# Tuning a two-helix minibinder against a Streptomyces ANTAR domain-containing protein

The target is an ANTAR domain-containing protein from Streptomyces, and the sequence shown may be one domain of it.

Target: MNEQLLAKTFVELADNLVADFDLIDFLRLLTDRCVTMLQQRSTRRSTVLNEQLQAALDSRVLIEQAKGKFAERRGTDMEQAFSALRGYARSHNRRLSDVARDFIDGSEPLDGLGV

Starting binder: DPEDILKKILKVVKKILKIGKKQLKKVEKLLKKSKKIKNKKKKKKIRKFLKKIKKKRKKFIEYVEEQIKKLEKALA

The predicted pose of the binder on its target:
């Protein structure tokens, strides 16, 4: 076994081992960052969807409450109350849920409907 | 795109695994050849070094295999 060739081989074995560990450690750090970014993206999308769903449910509850209040005060059925509230929202270029909220709170008297 | 980067990393890490296994085979071959060294002091020193490198290469391969499993799970 040639001593110069053996010494060169041992240096290469050690250097390659160090280089290979350094490379895999770097790739592990990149992997961890990418996994974190994927998890953060998935969490943000779920949060946005939950907020949109909650807003939609809250709007429906407000509209049903406003319909009930309008029907009671005006002596109408619920379909007539809905049509009146929707008509008011359209004529004032307002969201139906916003009109419903203001009607329930008393801050929107619905003067256009004789309410 | 993090998912595209992960796919590229997985491809590279699999190549690193193959290189690591080839390096382990090279060390094992050198350990076999080193048994025929006549100089008793030289033989002992060489075999001690090669056994240390073999142990570290086995640990490296295990570490890389663990990273492959992690990457495959993240891409599933």
């Amino acid at each position: 076994m040639n001593e110069q060739l053996l010494a060169k081989t041992f240096v290469e074995l050690a250097d390659n081992l160090v280089a290979d560990f350094d490379l895999i450690d770097f790739l592990r750090l990149l992997t961890d960052r990418c996994v974190t970014m994927l998890q953060q993206r998935s969490t943000r999308r779920s949060t946005v969807l939950n907020e949109q769903l909650q807003a939609a449910l809250d709007s429906r509850v407000l509209i049903e409450q406003a319909k009930g209040k309008f029907a009671e005060r005006r002596g109408t059925d619920m379909e007539q109350a809905f049509s009146a509230l929707r008509g008011y929202a359209r004529s004032h270029n307002r969201r139906l849920s916003d009109v419903a909220r203001d009607f329930i709170d008393g801050s929107e008297p619905l003067d256009g409907l004789g309410v | 795109d993090p998912e595209d980067i992960l796919k590229k990393i997985l491809k590279v890490v699999k190549k690193i695994l193959k290189i690591g296994k080839k390096q382990l085979k090279k060390v094992e071959k050198l350990l076999k050849k080193s048994k025929k060294i006549k100089n008793k002091k030289k033989k002992k020193k060489i075999r001690k070094f090669l056994k240390k490198i073999k142990k570290k290469r086995k640990k490296f391969i295990e570490y890389v295999e663990e990273q492959i499993k992690k990457l495959e799970k993240a891409l599933a």

The site is a long helical surface. It runs from target Leu6 and Phe10, through Leu17, Phe21 and Ile24, to Cys34 and Leu38, with charged Glu3, Asp20, Arg28 and Asp32 along the way. The 76-residue binder lays both of its helices against this largely hydrophobic strip.

All structures and binding outcomes here are computational predictions, not experimental observations. Each candidate changes residues in the binder and is compared with the reference, the best design so far, which is initially the starting binder.

1. Changing lysine 42 to phenylalanine gives a candidate that is predicted to bind more weakly. In the second helix, binder Lys42 lies against target Glu3 and forms a salt bridge with it. The phenylalanine rests on target Leu6 instead, while binder Lys26 gains contact with target Leu13. These gains apparently do not repay the lost charge pair, and the starting binder remains the reference.

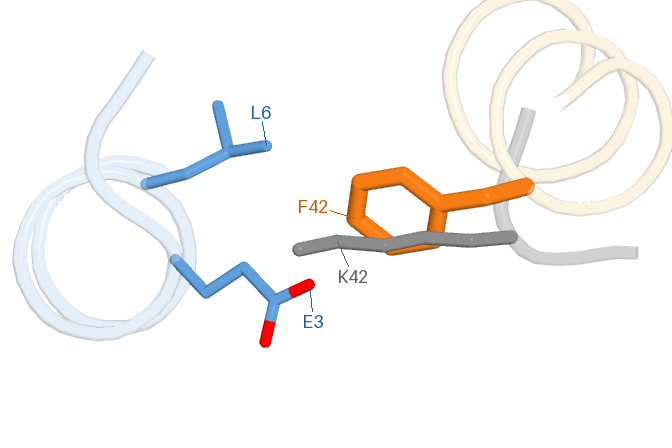
Lysine 42 to phenylalanine, with the old side chain in gray, the new one in orange, and target Glu3 and Leu6 in blue. Throughout, dashed lines are the polar contacts of just the one model drawn; the discussion ignores those that don't recur across predictions.

2. This candidate combines lysine 42 to phenylalanine, phenylalanine 49 to threonine, lysine 56 to leucine and phenylalanine 60 to glutamine, and it ranks far worse. All lie in the second helix, where the original residues meet target Glu3, Phe10, Leu17 and the patch around Phe21, respectively. No reliable complex is predicted. Removing aromatic rings from a hydrophobic face is a plausible cause, but the individual effects cannot be separated.

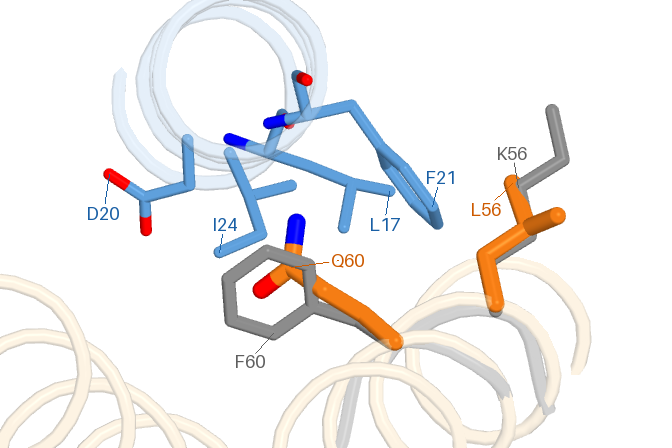
Phenylalanine 60 to glutamine and lysine 56 to leucine, with target Leu17, Asp20, Phe21 and Ile24.

3. With valine 27 to lysine and leucine 30 to glutamate, predicted binding is far weaker. In the reference's first helix, Val27 sits against target Leu13, and Leu30 grazes target Thr9 and Leu13. The candidate cannot be placed with confidence. Charged groups are costly to remove from water, so they probably suit this nonpolar patch poorly.

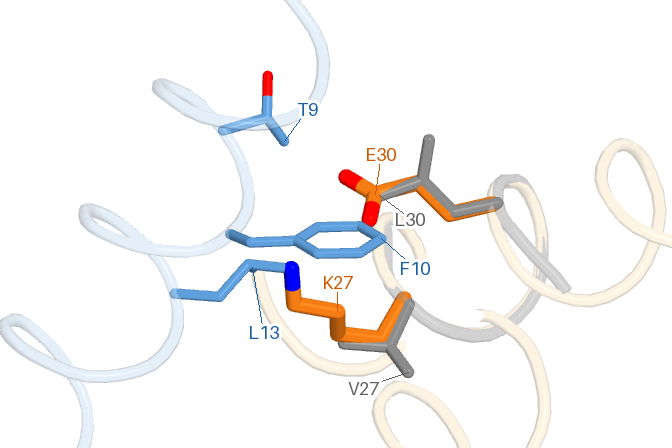
Leucine 30 to glutamate and valine 27 to lysine, beside target Thr9, Phe10 and Leu13.

4. The pairing of valine 13 to isoleucine and phenylalanine 60 to tyrosine is inferior by the score. In the first helix, binder Ile13 keeps the valine's contact with target Ile24 and also reaches Leu27. Binder Tyr60 covers target Asp20, Phe21 and Ile24, just as the phenylalanine does. The contacts do not explain the decline.

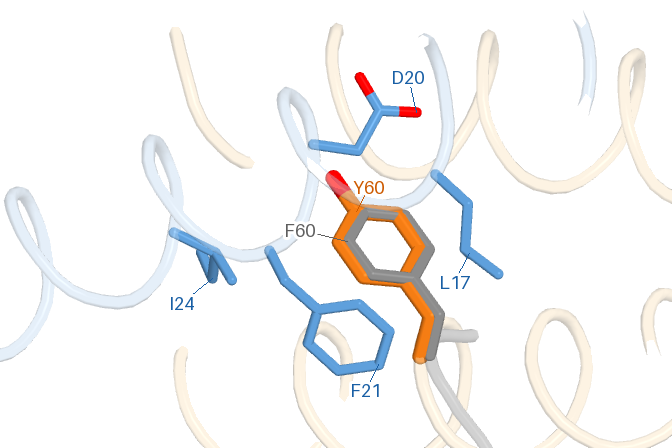
Phenylalanine 60 to tyrosine, among target Leu17, Asp20, Phe21 and Ile24.

5. Changing leucine 6 to methionine and lysine 42 to glycine makes predicted binding much weaker. Binder Leu6, early in the first helix, normally nestles against target Thr31, Cys34 and Val35. The new arrangement is uncertain, but methionine is more flexible than leucine, and glycine both destabilizes helices and cannot form the salt bridge to target Glu3. Either change could contribute.

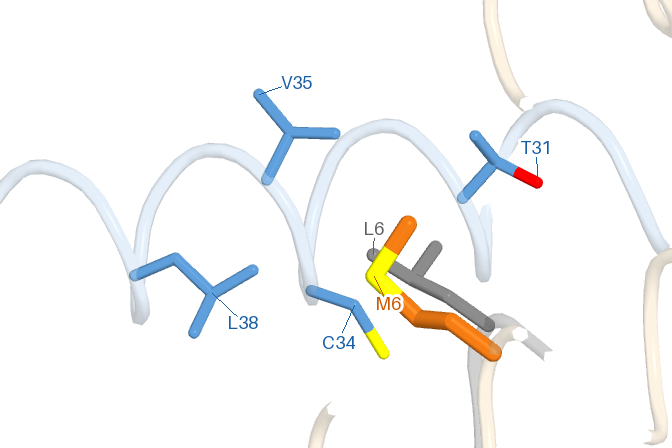
Leucine 6 to methionine, with target Thr31, Cys34, Val35 and Leu38.

6. A candidate carrying arginine 57 to phenylalanine and valine 64 to glycine ranks far worse. In the reference's second helix, Arg57 lies on target Leu17 and pairs with Asp20, while binder Val64 meets target Ile24. There is no dependable model of the new complex. The missing charge, the missing hydrophobic side chain and a looser helix are all possible causes.

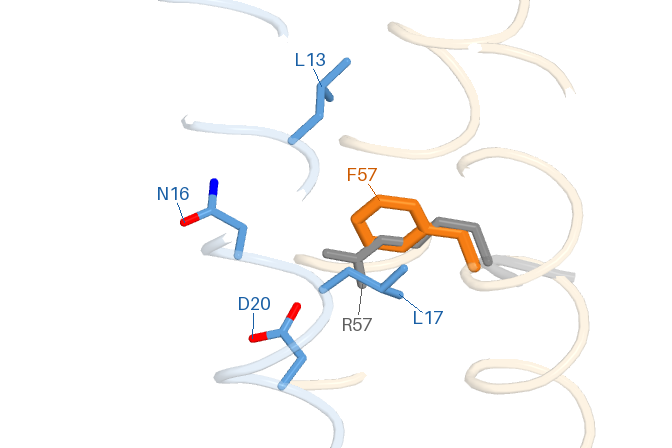
Arginine 57 to phenylalanine, near target Leu13, Asn16, Leu17 and Asp20.

7. After the single change of leucine 71 to isoleucine, the binder is predicted to bind more tightly. Near the end of the second helix, either side chain touches target Thr31. Elsewhere, binder Lys26 gains contact with target Leu13, and binder Arg57 forms a hydrogen bond to the backbone of target Asn16. The different branching may subtly adjust how the helices sit. This candidate becomes the reference.

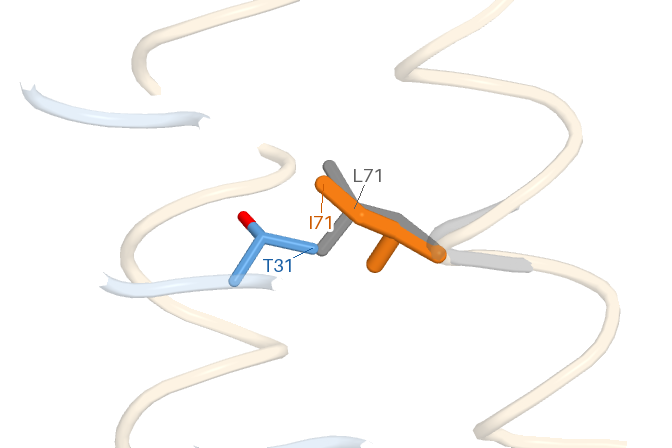
Leucine 71 to isoleucine, beside target Thr31.

8. Together, tyrosine 63 to leucine and glutamine 67 to threonine are superior by the score. In the second helix, binder Leu63 keeps the tyrosine's contacts with target Phe21 and Arg28, but gives up Ile24 and the hydrogen bonds to Asp25 and Arg28. Binder Thr67 meets target Arg28 and Thr31, where the glutamine meets Ile24 and Arg28. Binder Val13 also loses target Ile24, but binder Lys59 reaches target Phe21 and binder Glu66 forms a salt bridge with target Arg28. The smaller side chains may let their neighbors engage. Both changes are carried forward.

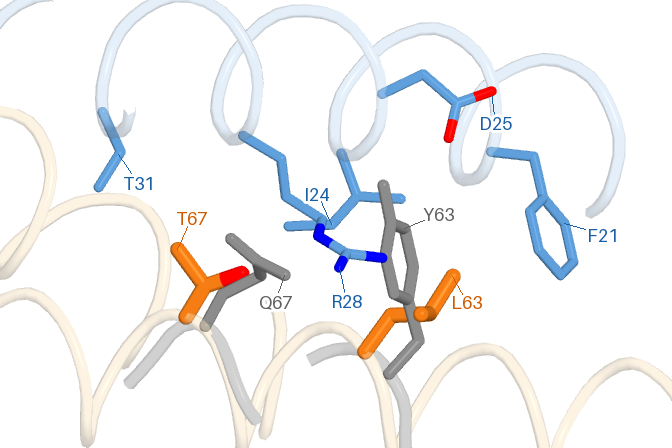
Tyrosine 63 to leucine and glutamine 67 to threonine, with target Phe21, Ile24, Asp25, Arg28 and Thr31.

9. The combination of proline 2 to isoleucine, glutamate 3 to aspartate, glutamine 23 to asparagine and alanine 74 to valine ranks much worse. At the start of the first helix, binder Ile2 retains the proline's contacts with target Cys34, Met37 and Leu38. Binder positions 3 and 23 remain marginal, and Val74, in the second helix, closes on target Val35. However, binder Leu6 loses target Val35, and binder Arg57 no longer packs against target Asp20. These indirect losses may matter, though they do not clearly explain so large a drop.

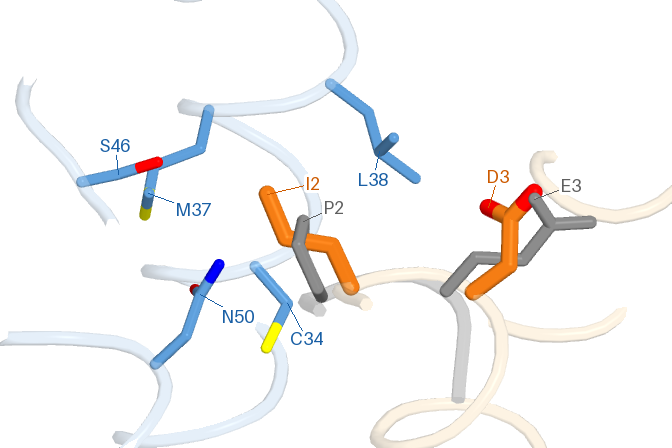
Proline 2 to isoleucine and glutamate 3 to aspartate, near target Cys34, Met37 and Leu38.

10. With glutamate 3 to asparagine, leucine 6 to phenylalanine, leucine 63 to methionine and lysine 70 to aspartate, the candidate is predicted to bind far more weakly. No trustworthy placement emerges. In the reference, binder Lys70 pairs with target Asp32 from late in the second helix, so an aspartate could turn attraction into repulsion. A ring at binder position 6 might also crowd target Thr31, Cys34 and Val35.

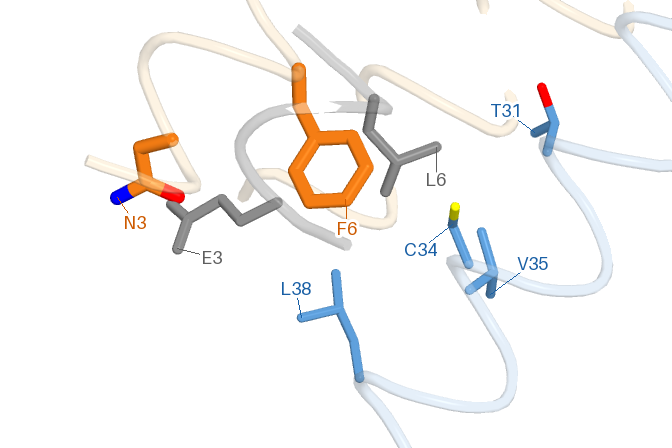
Leucine 6 to phenylalanine and glutamate 3 to asparagine, with target Thr31, Cys34, Val35 and Leu38.

11. Changing phenylalanine 49 to threonine and lysine 56 to aspartate leaves the candidate far inferior by the score. Binder Phe49 rests on target Phe10, whereas the threonine finds no lasting partner. Binder position 56 moves from target Leu17 to Phe21, and binder Arg57 loses its packing against target Asp20. New contacts from binder Val12 and Val13 to target Leu27 evidently do not compensate. Both the lost aromatic pairing and the charge reversal may be costly.

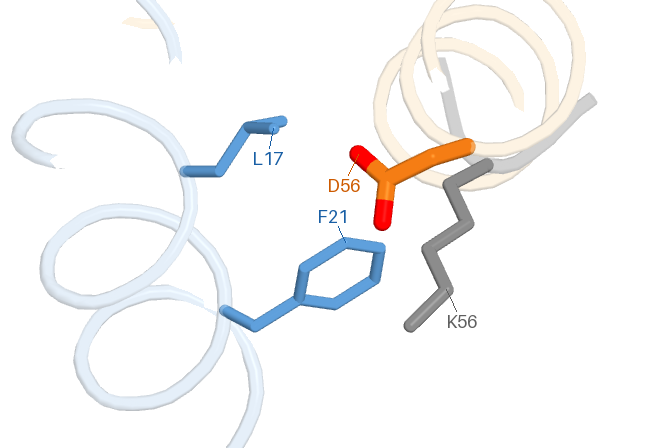
Lysine 56 to aspartate, with target Leu17 and Phe21.

12. With lysine 33 to glutamate and isoleucine 53 to phenylalanine, predicted binding is about the same. Binder Glu33, in the first helix, only brushes target Met1, where the lysine has no steady contact. In the second helix, Phe53 replaces a glancing contact with target Leu17 by packing against Phe10, Leu13 and Ala14. Binder Ile5 also reaches target Asn50 and Leu53, and binder Lys8 pairs with target Asp58. Added contacts need not improve a design, and neither change is kept.

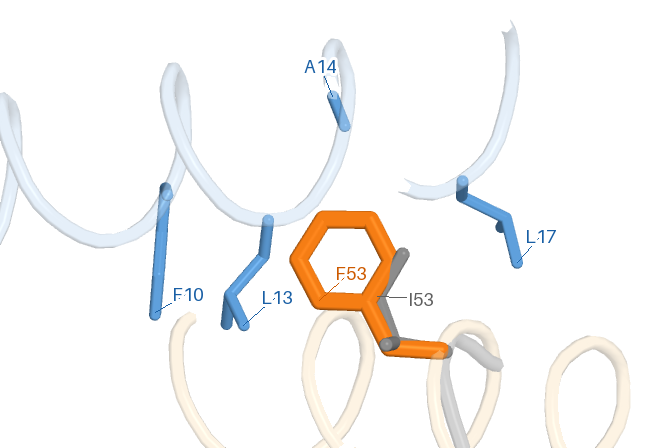
Isoleucine 53 to phenylalanine, among target Phe10, Leu13, Ala14 and Leu17.

13. This candidate takes lysine 26 to arginine, lysine 42 to tyrosine, leucine 50 to tyrosine and phenylalanine 60 to aspartate, and it ranks far worse. In the reference, the lysines pair with target Glu12 and Glu3, respectively, and binder Leu50 touches target Phe10. The new complex is too uncertain to interpret. Binder Asp60 is a reasonable suspect, since it would put a negative charge beside target Asp20 and remove the ring covering Phe21 and Ile24.

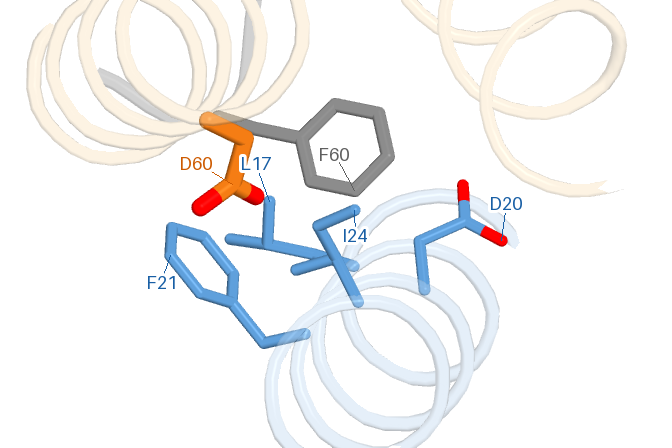
Phenylalanine 60 to aspartate, with target Leu17, Asp20, Phe21 and Ile24.

14. Combining glutamine 23 to leucine, leucine 30 to lysine, leucine 50 to phenylalanine and isoleucine 53 to aspartate gives much weaker predicted binding. The binder shifts, leaving its Leu23 just grazing target Ala19 and the other new residues without stable contacts. Binder positions 46, 49 and 50 all leave target Phe10, and binder Lys42 loses its salt bridge to target Glu3. Gains elsewhere, such as binder Ile19 on target Leu17, seem a poor exchange for this cluster.

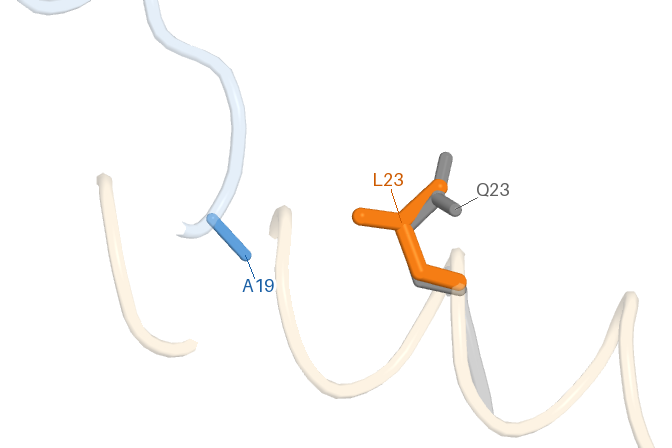
Glutamine 23 to leucine, beside target Ala19.

15. A candidate with isoleucine 5 to leucine, isoleucine 46 to proline, arginine 57 to phenylalanine and glutamate 66 to isoleucine is greatly inferior by the score. Binder Leu5, in the first helix, keeps target Cys34 but loses target Leu30. Binder Pro46 still meets target Leu6 and Phe10, and binder Phe57 lies on target Leu13 and Leu17. The salt bridges from binder positions 42, 57 and 66 to target Glu3, Asp20 and Arg28 disappear. Their loss probably contributes, as may proline's tendency to disrupt a helix.

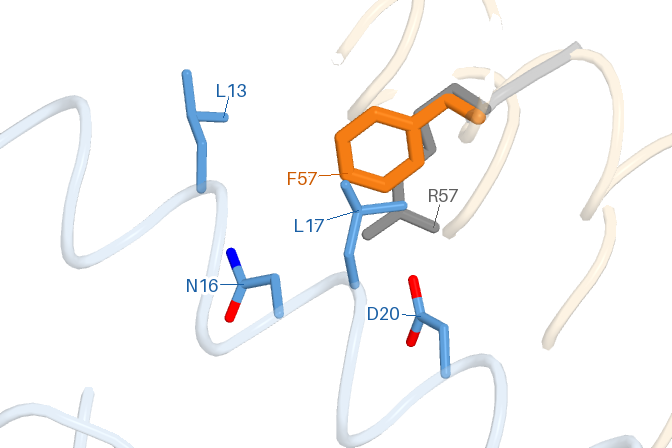
Arginine 57 to phenylalanine, with target Leu13, Asn16, Leu17 and Asp20.

16. With glutamine 23 to arginine, lysine 26 to phenylalanine, lysine 42 to phenylalanine and isoleucine 46 to serine, predicted binding is stronger. In the first helix, binder Arg23 lies along target Asn16 and forms a salt bridge with Asp20, whereas the glutamine only skims the surface. Binder Phe26 gives up the salt bridge to target Glu12 but covers Thr9 as well as Leu13. Binder Phe42 touches target Glu3 and Leu6 without a charge pair, and binder Ser46 keeps only target Phe10. Binder Lys33 gains target Met1, while binder Arg57 loses packing against target Asp20. Since Phe42 alone ranks worse in candidate 1, the benefit probably comes from the other changes or their combination. All four enter the reference.

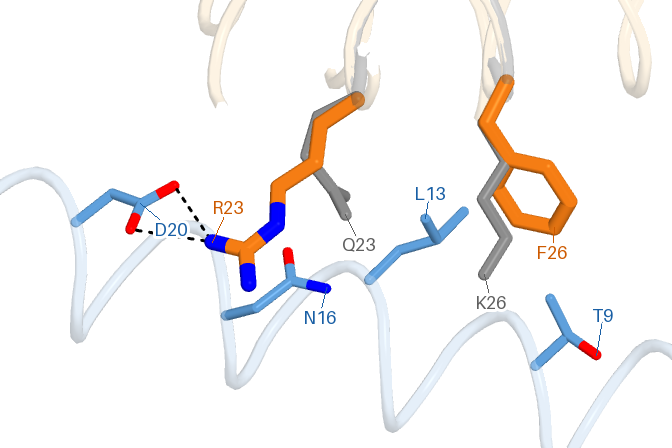
Lysine 26 to phenylalanine and glutamine 23 to arginine, with target Thr9, Leu13, Asn16 and Asp20.

17. The set of phenylalanine 49 to leucine, arginine 57 to leucine, lysine 70 to glutamate and alanine 74 to tyrosine ranks far worse. Binder Leu49 and Leu57 preserve contact with target Phe10 and Leu17, but the arginine's hydrogen bonds to target Asn16 and salt bridge to Asp20 are gone. Binder Glu70 now brings a like charge close to target Asp32. Binder Tyr74 meets target Val35 and hydrogen-bonds to Gln39, while binder Leu6 loses that valine. The damaged charge complementarity is a likely explanation, though no change is isolated.

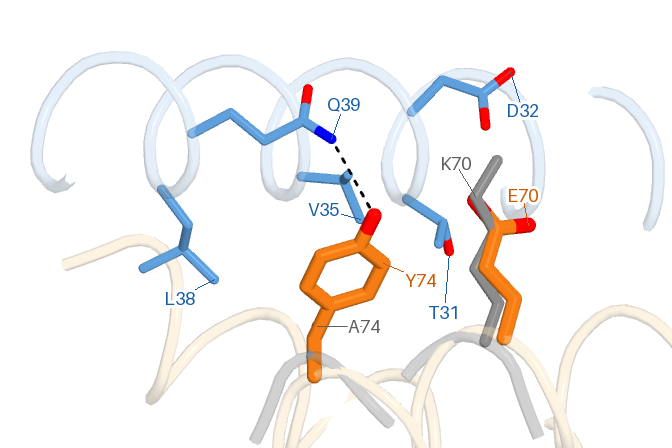
Lysine 70 to glutamate and alanine 74 to tyrosine, near target Thr31, Asp32, Val35 and Gln39.

18. After isoleucine 5 to glutamine, isoleucine 9 to threonine, valine 27 to tyrosine and glutamate 66 to tryptophan, the binder is predicted to bind much more weakly. In the reference's first helix, Ile5 meets target Cys34, Leu53 and Gln54, and binder Ile9 meets target Leu27, Leu30 and Leu57. No convincing complex is obtained. Polar replacements probably suit this hydrophobic surface poorly, the tyrosine may crowd target Leu13, and tryptophan cannot keep the salt bridge to target Arg28.

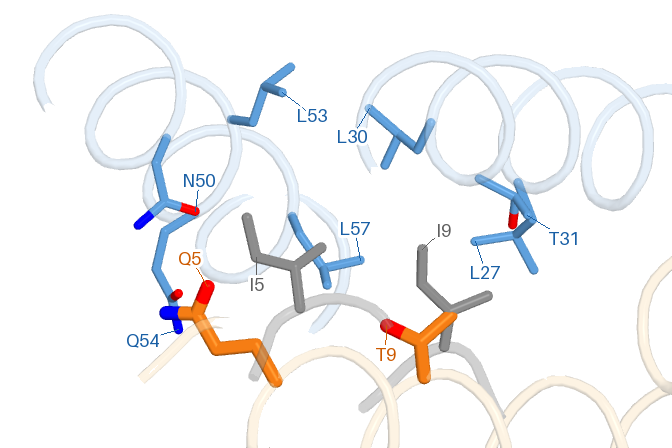
Isoleucine 5 to glutamine and isoleucine 9 to threonine, with target Leu27, Leu30, Leu53, Gln54 and Leu57.

The best design overall is candidate 16, which ranks far better than the starting binder and has a confidently predicted interface. It carries Ile71 from candidate 7, Leu63 and Thr67 from candidate 8, and its own Arg23, Phe26, Phe42 and Ser46.

Final binder: DPEDILKKILKVVKKILKIGKKRLKFVEKLLKKSKKIKNKKFKKKSRKFLKKIKKKRKKFIELVEETIKKIEKALA

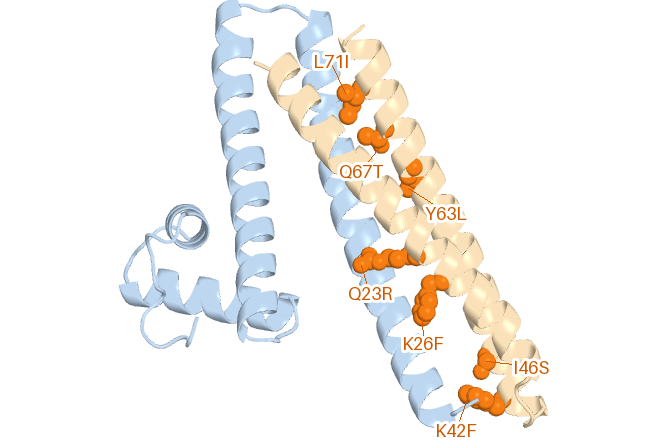
The final complex, with the target in pale blue, the binder in pale orange, and side chains that differ from the start as orange spheres.

For this target, the predictions favor hydrophobic coverage along the whole strip. At one end, aliphatic binder Ile5, Leu6 and Ile9 cover the region around target Leu30 and Cys34. In the middle, binder Phe60 lies on target Phe21 and Ile24, followed along the helix by the smaller Leu63, Val64, Thr67 and Ile71. At the other end, binder Phe49 and Leu50 meet target Phe10, while binder Phe26 and Val27 meet target Leu13.

They also favor matching the target's charges, with binder Arg23 and Arg57 at target Asp20, binder Glu66 at target Arg28, and binder Lys70 at target Asp32. They disfavor acids facing those aspartates, polar replacements for the main hydrophobic residues above, and glycine or proline within the second helix. Most of these preferences are inferred from changes made in groups, so they describe a favored pattern more securely than the worth of any single residue.